Interviewer: The target is the bacterial translesion error-prone DNA polymerase V autoproteolytic subunit.

Target sequence: MARPLFRSRVPAGLPAAAEDHVDGCLDLNEHLVEHRESTYFIRVQGQSMTGAGIHDGDLLVVDRALEPCDGDIVVAMVDNELTLKRLYKRNGHVRLLPENPCYRPIEFADGQELSIWGVATSVVHRFK

Starting minibinder: SMSVEEFLELMDRIGELAEEIVREYGKALSPEEVLEEIYRRLEEEGISFDPNEVTLRPVPIKNPDLLAYGLVLRDPDGSTIEIIALIPQ

Backbone model:
């Protein structure tokens, strides 16, 4: 049986599951990221979702593999812009609702496709 | 200028390239070297973008099993979109 001439001793079992904070303070704890290959982080810009506790500058955890359901917070493309809204989807009616009374809902006509990029699952709000 | 739809398509293409590069090199390349190779492959495909409008940067991360990078689109009207992606390695 041939063995390699060079064999590196590499410690097995080093814990690498704990996510580290980095510049931009991304917390990649495995409890925040359920599906690594479909999870993205989006910097929140604007105030339309402050009633849901999502503020300008927050980091939003978005899963692109999830099926959007009524009441989910979603990232949608509307008029070539990404927007963050609560999905209303009941009785054949679809609306994108802000969580701030200073903003207006987005209405969709029958048969108009809703372009949802992903479902927001968590928000990271830093105090420092 | 780049539309949001084109920006998202670019992000998807960058993700595909990053996965290919990681599959080919494993952990042999630094995050910066992976991004350099991404730029090279995009250029081969005829894909370019204005560095004042679109920024691709590495995102420092301590988890050795993940590569992270960010893609930023800047609209001249002051709005931005920043998306950070993770690639298992």
């Amino acid at each position: 049986m041939a063995r390699p001439l060079f064999r590196s001793r590499v410690p097995a079992g080093l814990p690498a599951a704990a996510e580290d904070h980095v510049d931009g303070c991304l917390d990649l704890n495995e409890h925040l990221v359920e599906h690594r290959e479909s999870t993205y982080f989006i910097r929140v810009q604007g105030q339309s979702m402050t009633g849901a506790g999502i503020h300008d500058g927050d980091l939003l955890v978005v899963d692109r593999a999830l099926e959007p359901c009524d009441g989910d917070i979603v990232v949608a493309m509307v008029d070539n812009e990404l927007t963050l809204k609560r999905l209303y989807k009941r009785n054949g009616h679809v609306r994108l609702l802000p969580e701030n009374p200073c903003y207006r809902p987005i209405e969709f006509a029958d048969g108009q496709e809703l372009s949802i990029w992903g479902v927001a699952t968590s928000v990271v709000h830093r105090f420092k | 200028s780049m539309s949001v739809e084109e920006f998202l398509e670019l992000m998807d293409r960058i993700g595909e390239l990053a996965e290919e590069i990681v599959r080919e090199y494993g952990k042999a390349l630094s995050p910066e070297e992976v991004l350099e190779e991404i730029y090279r492959r995009l250029e081969e495909e005829g894909i370019s973008f204005d560095p004042n409008e679109v920024t691709l940067r590495p995102v420092p991360i301590k988890n050795p099993d993940l590569l992270a990078y960010g893609l930023v689109l800047r609209d001249p009207d002051g709005s931005t979109i920043e998306i950070i992606a993770l690639i298992p390695q």

All structures and binding effects here are computed, not measured. What comes of changing the binder's serine 79 to glycine and glutamate 82 to arginine?

Designer: The design ranks far lower. Glu82 pairs backbones with target Arg43 and forms a salt bridge to it, while Ser79 only grazes target Gln45. The variant cannot be placed reliably. Charge repulsion is plausible, but glycine may also loosen the strand.

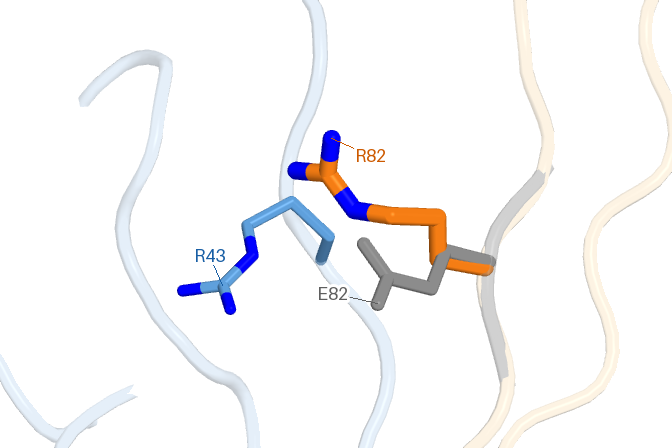
Glutamate 82 to arginine beside target Arg43, with the old side chain gray, the new one orange and the target blue. Here and below, any dashes link polar atoms that lie close in one sampled model; the text goes by what most predictions agree on, which may be fewer bonds.

Interviewer: What about glutamate 19 to arginine, in the first helix?

Designer: Predicted affinity increases, making this the working design. Glu19 has no lasting contact, whereas Arg19 brushes target Glu37, which probably prefers a positive neighbor.

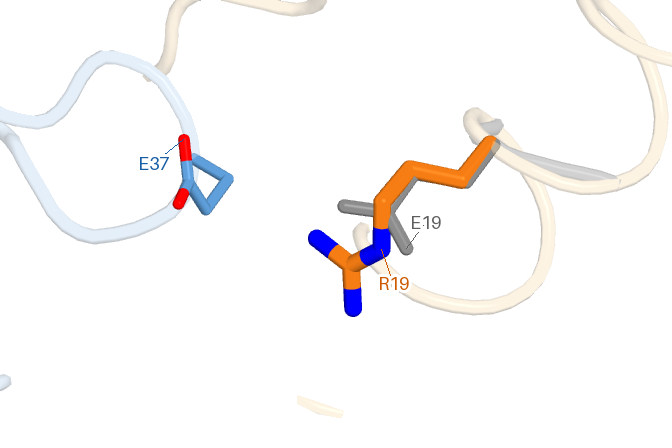
Glutamate 19 to arginine, with target Glu37.

Interviewer: And alanine 85 to glutamate with leucine 86 to isoleucine, in the third strand?

Designer: That is expected to be a much weaker binder. Position 85 still meets target Tyr40, adding a hydrogen bond, and 86 still meets target Phe41, but the binder shifts. Either the added charge or the altered branching may fit these rings poorly.

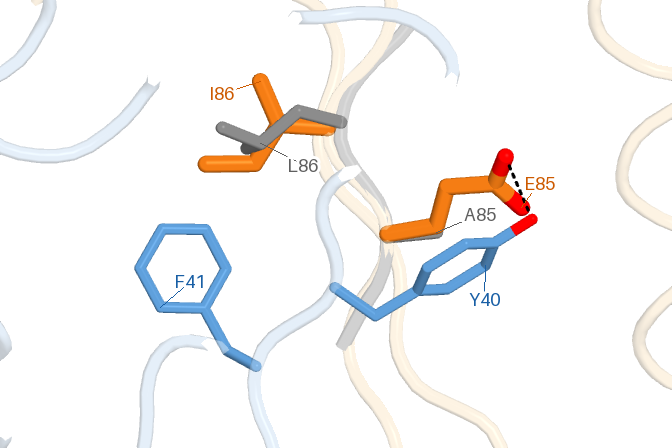
Alanine 85 to glutamate and leucine 86 to isoleucine, with target Tyr40 and Phe41.

Interviewer: How does leucine 8 to valine fare?

Designer: It ranks lower. Both side chains reach from the first helix to target Leu82 and Trp117, but the shorter valine presumably fills this hydrophobic patch less well.

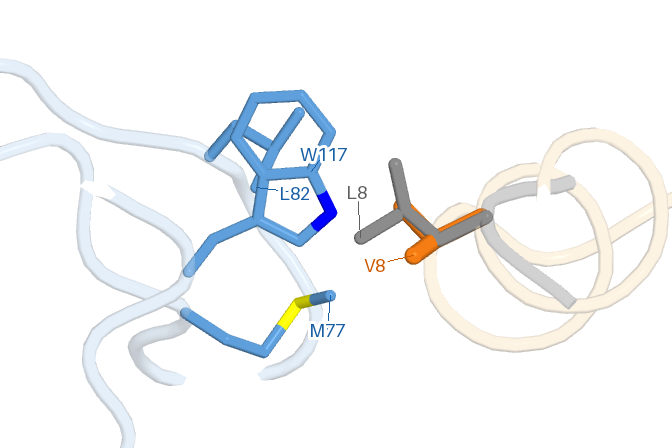
Leucine 8 to valine, with target Met77, Leu82 and Trp117.

Interviewer: Isoleucine 83 to tryptophan?

Designer: Predicted affinity decreases sharply. Ile83, in the third strand, nestles against target Tyr40, Ile42 and Trp117. Tryptophan yields no dependable binding arrangement, suggesting it is too bulky for that space.

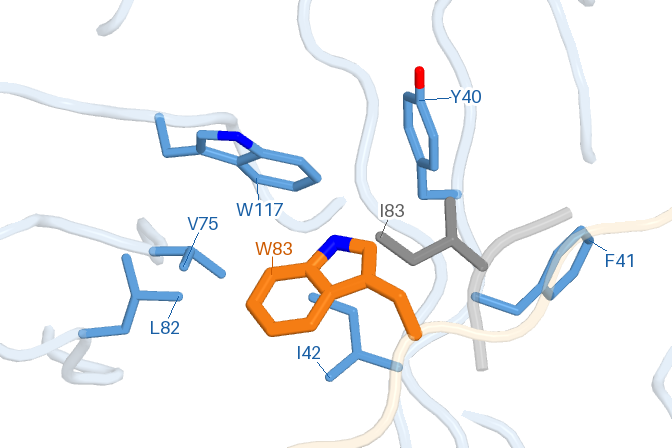
Isoleucine 83 to tryptophan, with target residues including Tyr40, Ile42 and Trp117.

Interviewer: What does aspartate 77 to asparagine do?

Designer: The rank is about the same, so the edit is left out. The binder shifts, but neither version of this loop residue steadily touches the target.

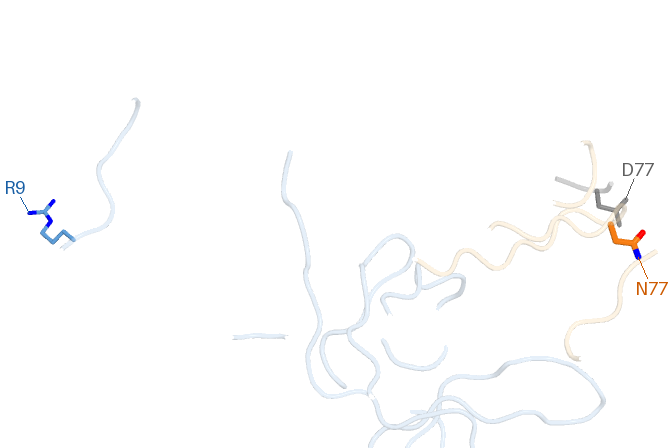
Aspartate 77 to asparagine, with target Arg9.

Interviewer: And isoleucine 83 to valine?

Designer: A weaker binder is expected. Valine keeps target Tyr40, Ile42 and Trp117 as partners, and binder Leu86 gains contact with target Val33. Still, losing a methyl group probably leaves the pocket underfilled.

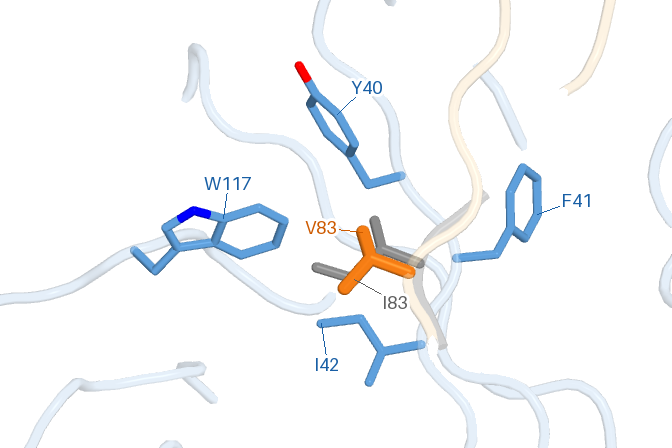
Isoleucine 83 to valine, with target Tyr40, Phe41, Ile42 and Trp117.

Interviewer: Serine 79 to histidine, in the same strand?

Designer: Predicted affinity is essentially unchanged, and serine stays. It has no steady contact in the working design, and histidine merely skims target Gln45, apparently too lightly to matter.

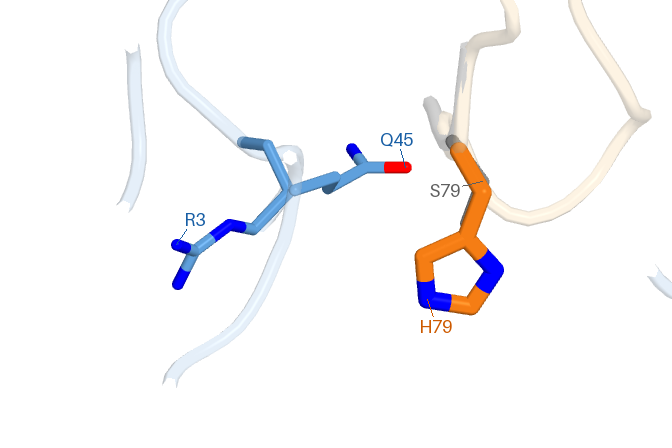
Serine 79 to histidine, with target Arg3 and Gln45.

Interviewer: What about serine 79 to glutamate plus isoleucine 81 to tryptophan?

Designer: The design ranks far lower. Ile81 rests against target Leu82 beforehand, and afterward the complex is uncertain. Since position 79 tolerates histidine, crowding by tryptophan is plausible, though the new charge could also contribute.

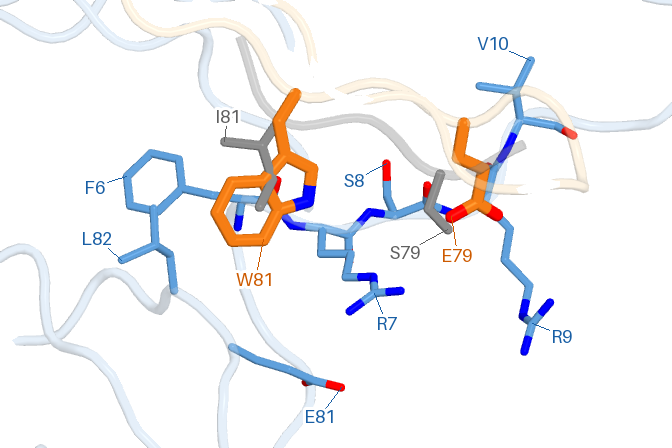
Serine 79 to glutamate and isoleucine 81 to tryptophan, with target residues including Arg9, Glu81 and Leu82.

Interviewer: Leucine 86 to tyrosine?

Designer: Predicted affinity decreases greatly. Leucine lies against target Phe41, while the tyrosine variant has no trustworthy placement. Its larger, hydroxyl-bearing ring may not fit there.

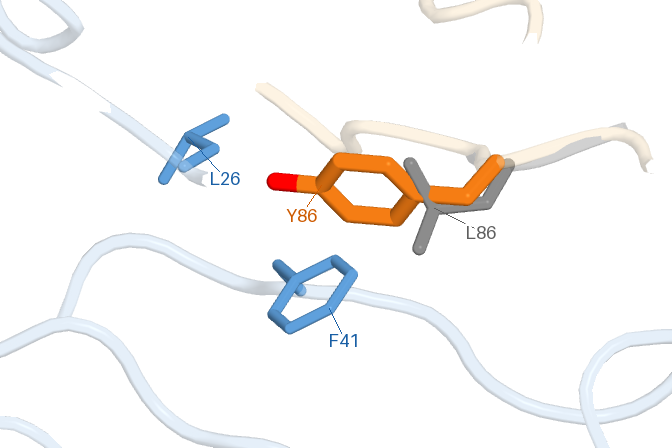
Leucine 86 to tyrosine, with target Leu26 and Phe41.

Interviewer: How about glutamate 5 to arginine with aspartate 75 to lysine?

Designer: This ranks higher and becomes the working design. In the second strand, Lys75 forms a salt bridge with target Glu81, where aspartate had no steady partner. In the helix, position 5 trades a backbone hydrogen bond to target Asn80 for glancing contacts with target Met77 and Asn80. The bridge may help, but this design cannot separate the edits.

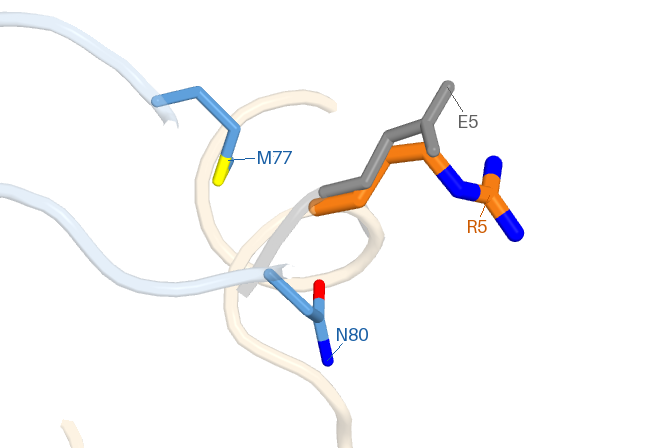
Glutamate 5 to arginine, with target Met77 and Asn80.

Interviewer: Asparagine 63 to histidine, in a loop?

Designer: It ranks about level and is not kept. A hydrogen bond to target Asp27 gives way to faint contacts with target Asp27 and Asn29, so that bond seems dispensable.

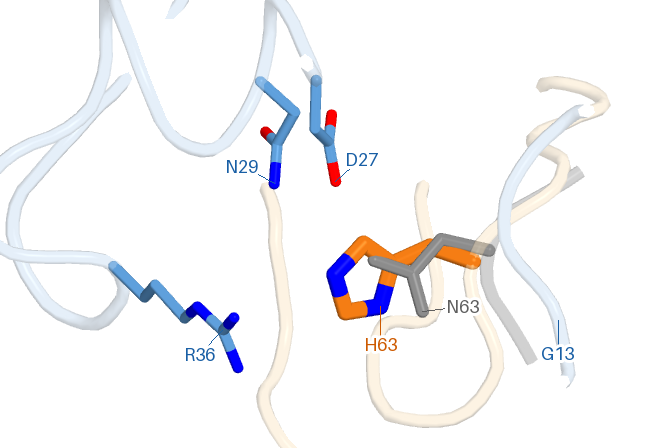
Asparagine 63 to histidine, with target Gly13, Asp27, Asn29 and Arg36.

Interviewer: What happens with lysine 75 to isoleucine?

Designer: Predicted affinity decreases. Isoleucine loses the salt bridge to target Glu81 and finds no replacement, although binder Arg5 now settles against target Met77. That supports a useful role for the lysine's charge.

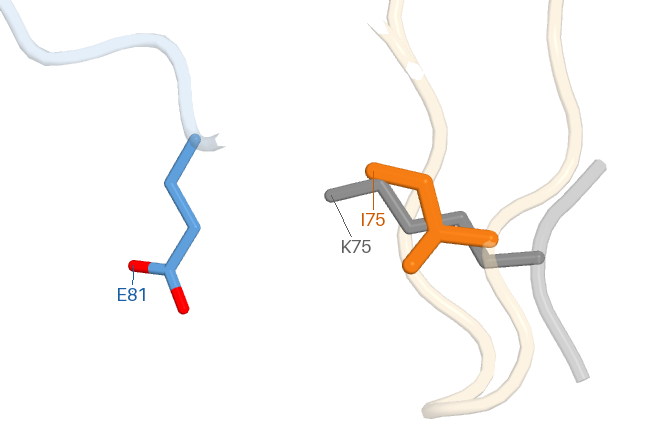
Lysine 75 to isoleucine, with target Glu81.

Interviewer: And valine 4 to arginine with isoleucine 84 to threonine?

Designer: A far weaker binder is expected. Val4, in the helix, contacts target Met77, Asn80 and Leu82, whereas arginine meets target Met77 and Glu81. Thr84 keeps the backbone pairing with target Phe41 but loses isoleucine's packing on it. Binder Leu8, Met11 and Lys75 also lose target Leu82, Trp117 and Glu81, respectively. Either polar replacement could be unsettling this hydrophobic face.

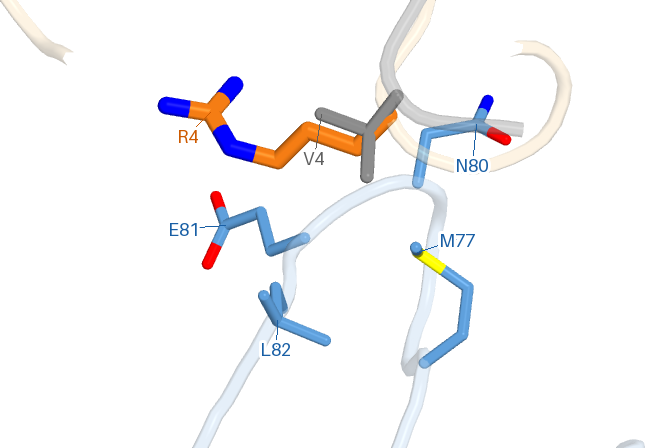
Valine 4 to arginine, with target Met77, Asn80, Glu81 and Leu82.

Interviewer: Glycine 15 to valine, in the first helix?

Designer: This is expected to be a stronger binder, and it becomes the working design. Unlike glycine, valine just reaches target Tyr40, and binder Arg19 gains a hydrogen bond to the backbone of target Glu37. Replacing flexible glycine may also steady the helix.

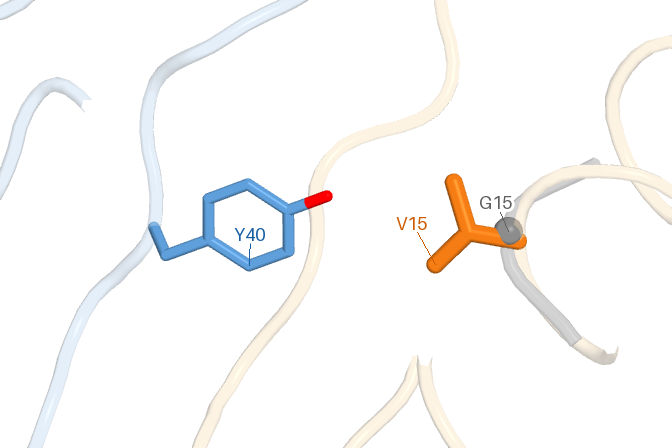
Glycine 15 to valine, with target Tyr40.

Interviewer: What about aspartate 65 to asparagine and leucine 66 to aspartate?

Designer: Predicted affinity hardly moves, so neither is retained. Loop position 65 goes from grazing target Arg36 to a backbone hydrogen bond with it, while strand position 66 swaps packing on that arginine for a salt bridge. The polar gains may simply offset the lost packing.

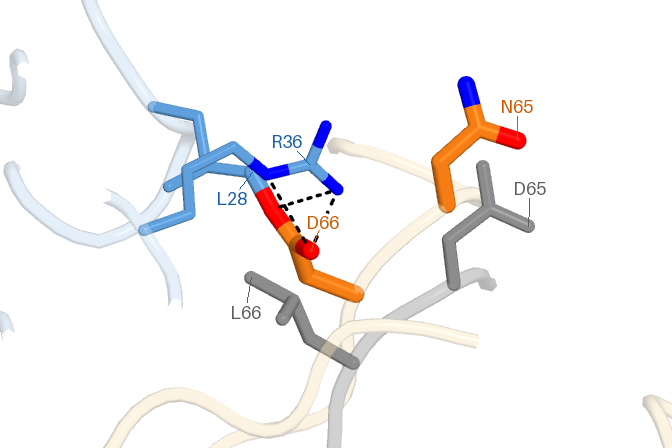
Aspartate 65 to asparagine and leucine 66 to aspartate, with target Leu28 and Arg36.

Interviewer: Valine 15 to tryptophan together with proline 88 to glutamate?

Designer: The design ranks lower. Trp15 lies more fully against target Tyr40. In the third strand, Glu88 keeps proline's contact with target Arg36 and adds a salt bridge, but loses target Glu37. Binder Leu66 gains target Asn29, yet binder Arg19 loses its hydrogen bond and Ile83 loses target Ile42. The losses may outweigh the gains, though neither edit can be singled out.

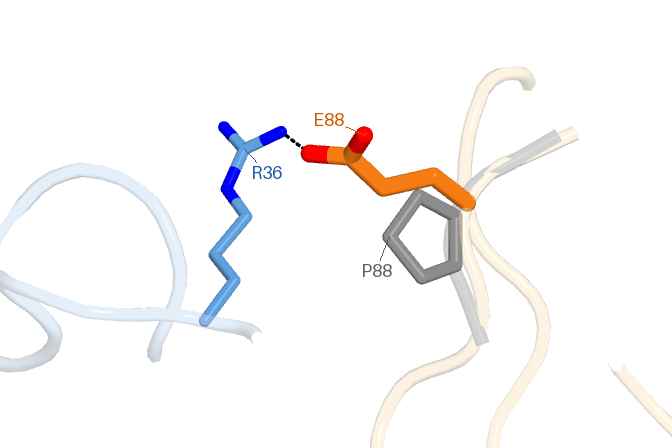
Proline 88 to glutamate, with target Arg36.

Interviewer: And isoleucine 83 to tyrosine?

Designer: Predicted affinity decreases steeply. Tyrosine retains target Ile42 and Trp117 but loses target Tyr40. The binder shifts, and its Val4 leaves target Asn80. As with tryptophan, the ring seems too large.

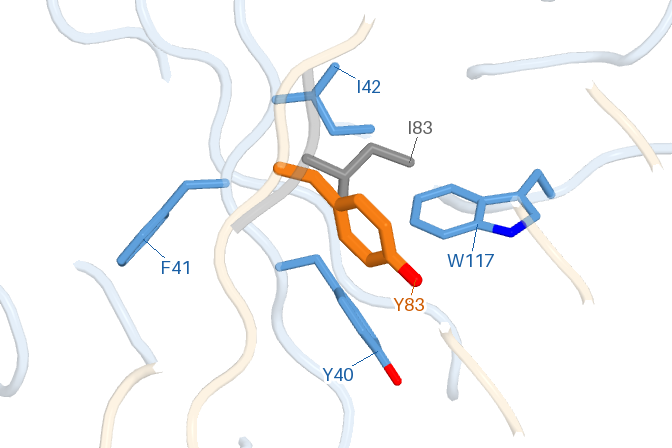
Isoleucine 83 to tyrosine, with target Tyr40, Phe41, Ile42 and Trp117.

Interviewer: Which design ranks highest overall?

Designer: The one carrying glutamate 5 to arginine, glycine 15 to valine, glutamate 19 to arginine and aspartate 75 to lysine. It ranks far higher than the start, and its interface is predicted with confidence.

Its sequence: SMSVREFLELMDRIVELAREIVREYGKALSPEEVLEEIYRRLEEEGISFDPNEVTLRPVPIKNPDLLAYGLVLRKPDGSTIEIIALIPQ

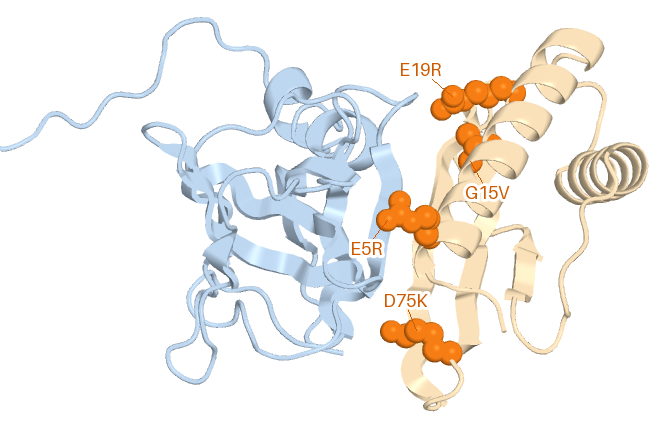
The whole final complex, with the target pale blue, the binder pale orange and side chains that differ from the start as orange spheres.

Interviewer: So what does this target want from a binder?

Designer: The predictions favor a strand that pairs its backbone with target Arg43 and Phe41 through binder Glu82 and Ile84, while Thr80 hydrogen-bonds to target Gln45. Along it they favor aliphatic side chains: binder Ile81, Ile83, Ile84, Ala85 and Leu86. Size appears critical at 83, where isoleucine outranks both smaller valine and the larger aromatics.

On the binder's helix, they favor hydrophobic Val4, Leu8, Met11 and Val15 over the patch formed by target Met77, Leu82, Trp117 and Tyr40. Around that patch they favor complementary charges, with binder Asp12 near target Arg64, Arg19 near target Glu37, Lys75 near target Glu81 and Glu82 near target Arg43.

They disfavor large rings at binder position 83, tyrosine at 86, a shorter side chain at 8 and losing the charge at 75. Paired edits also suggest caution about reversing the charge at 82 or putting polar residues on the hydrophobic face. An extra hydrogen bond or salt bridge need not raise predicted affinity when existing packing is disturbed.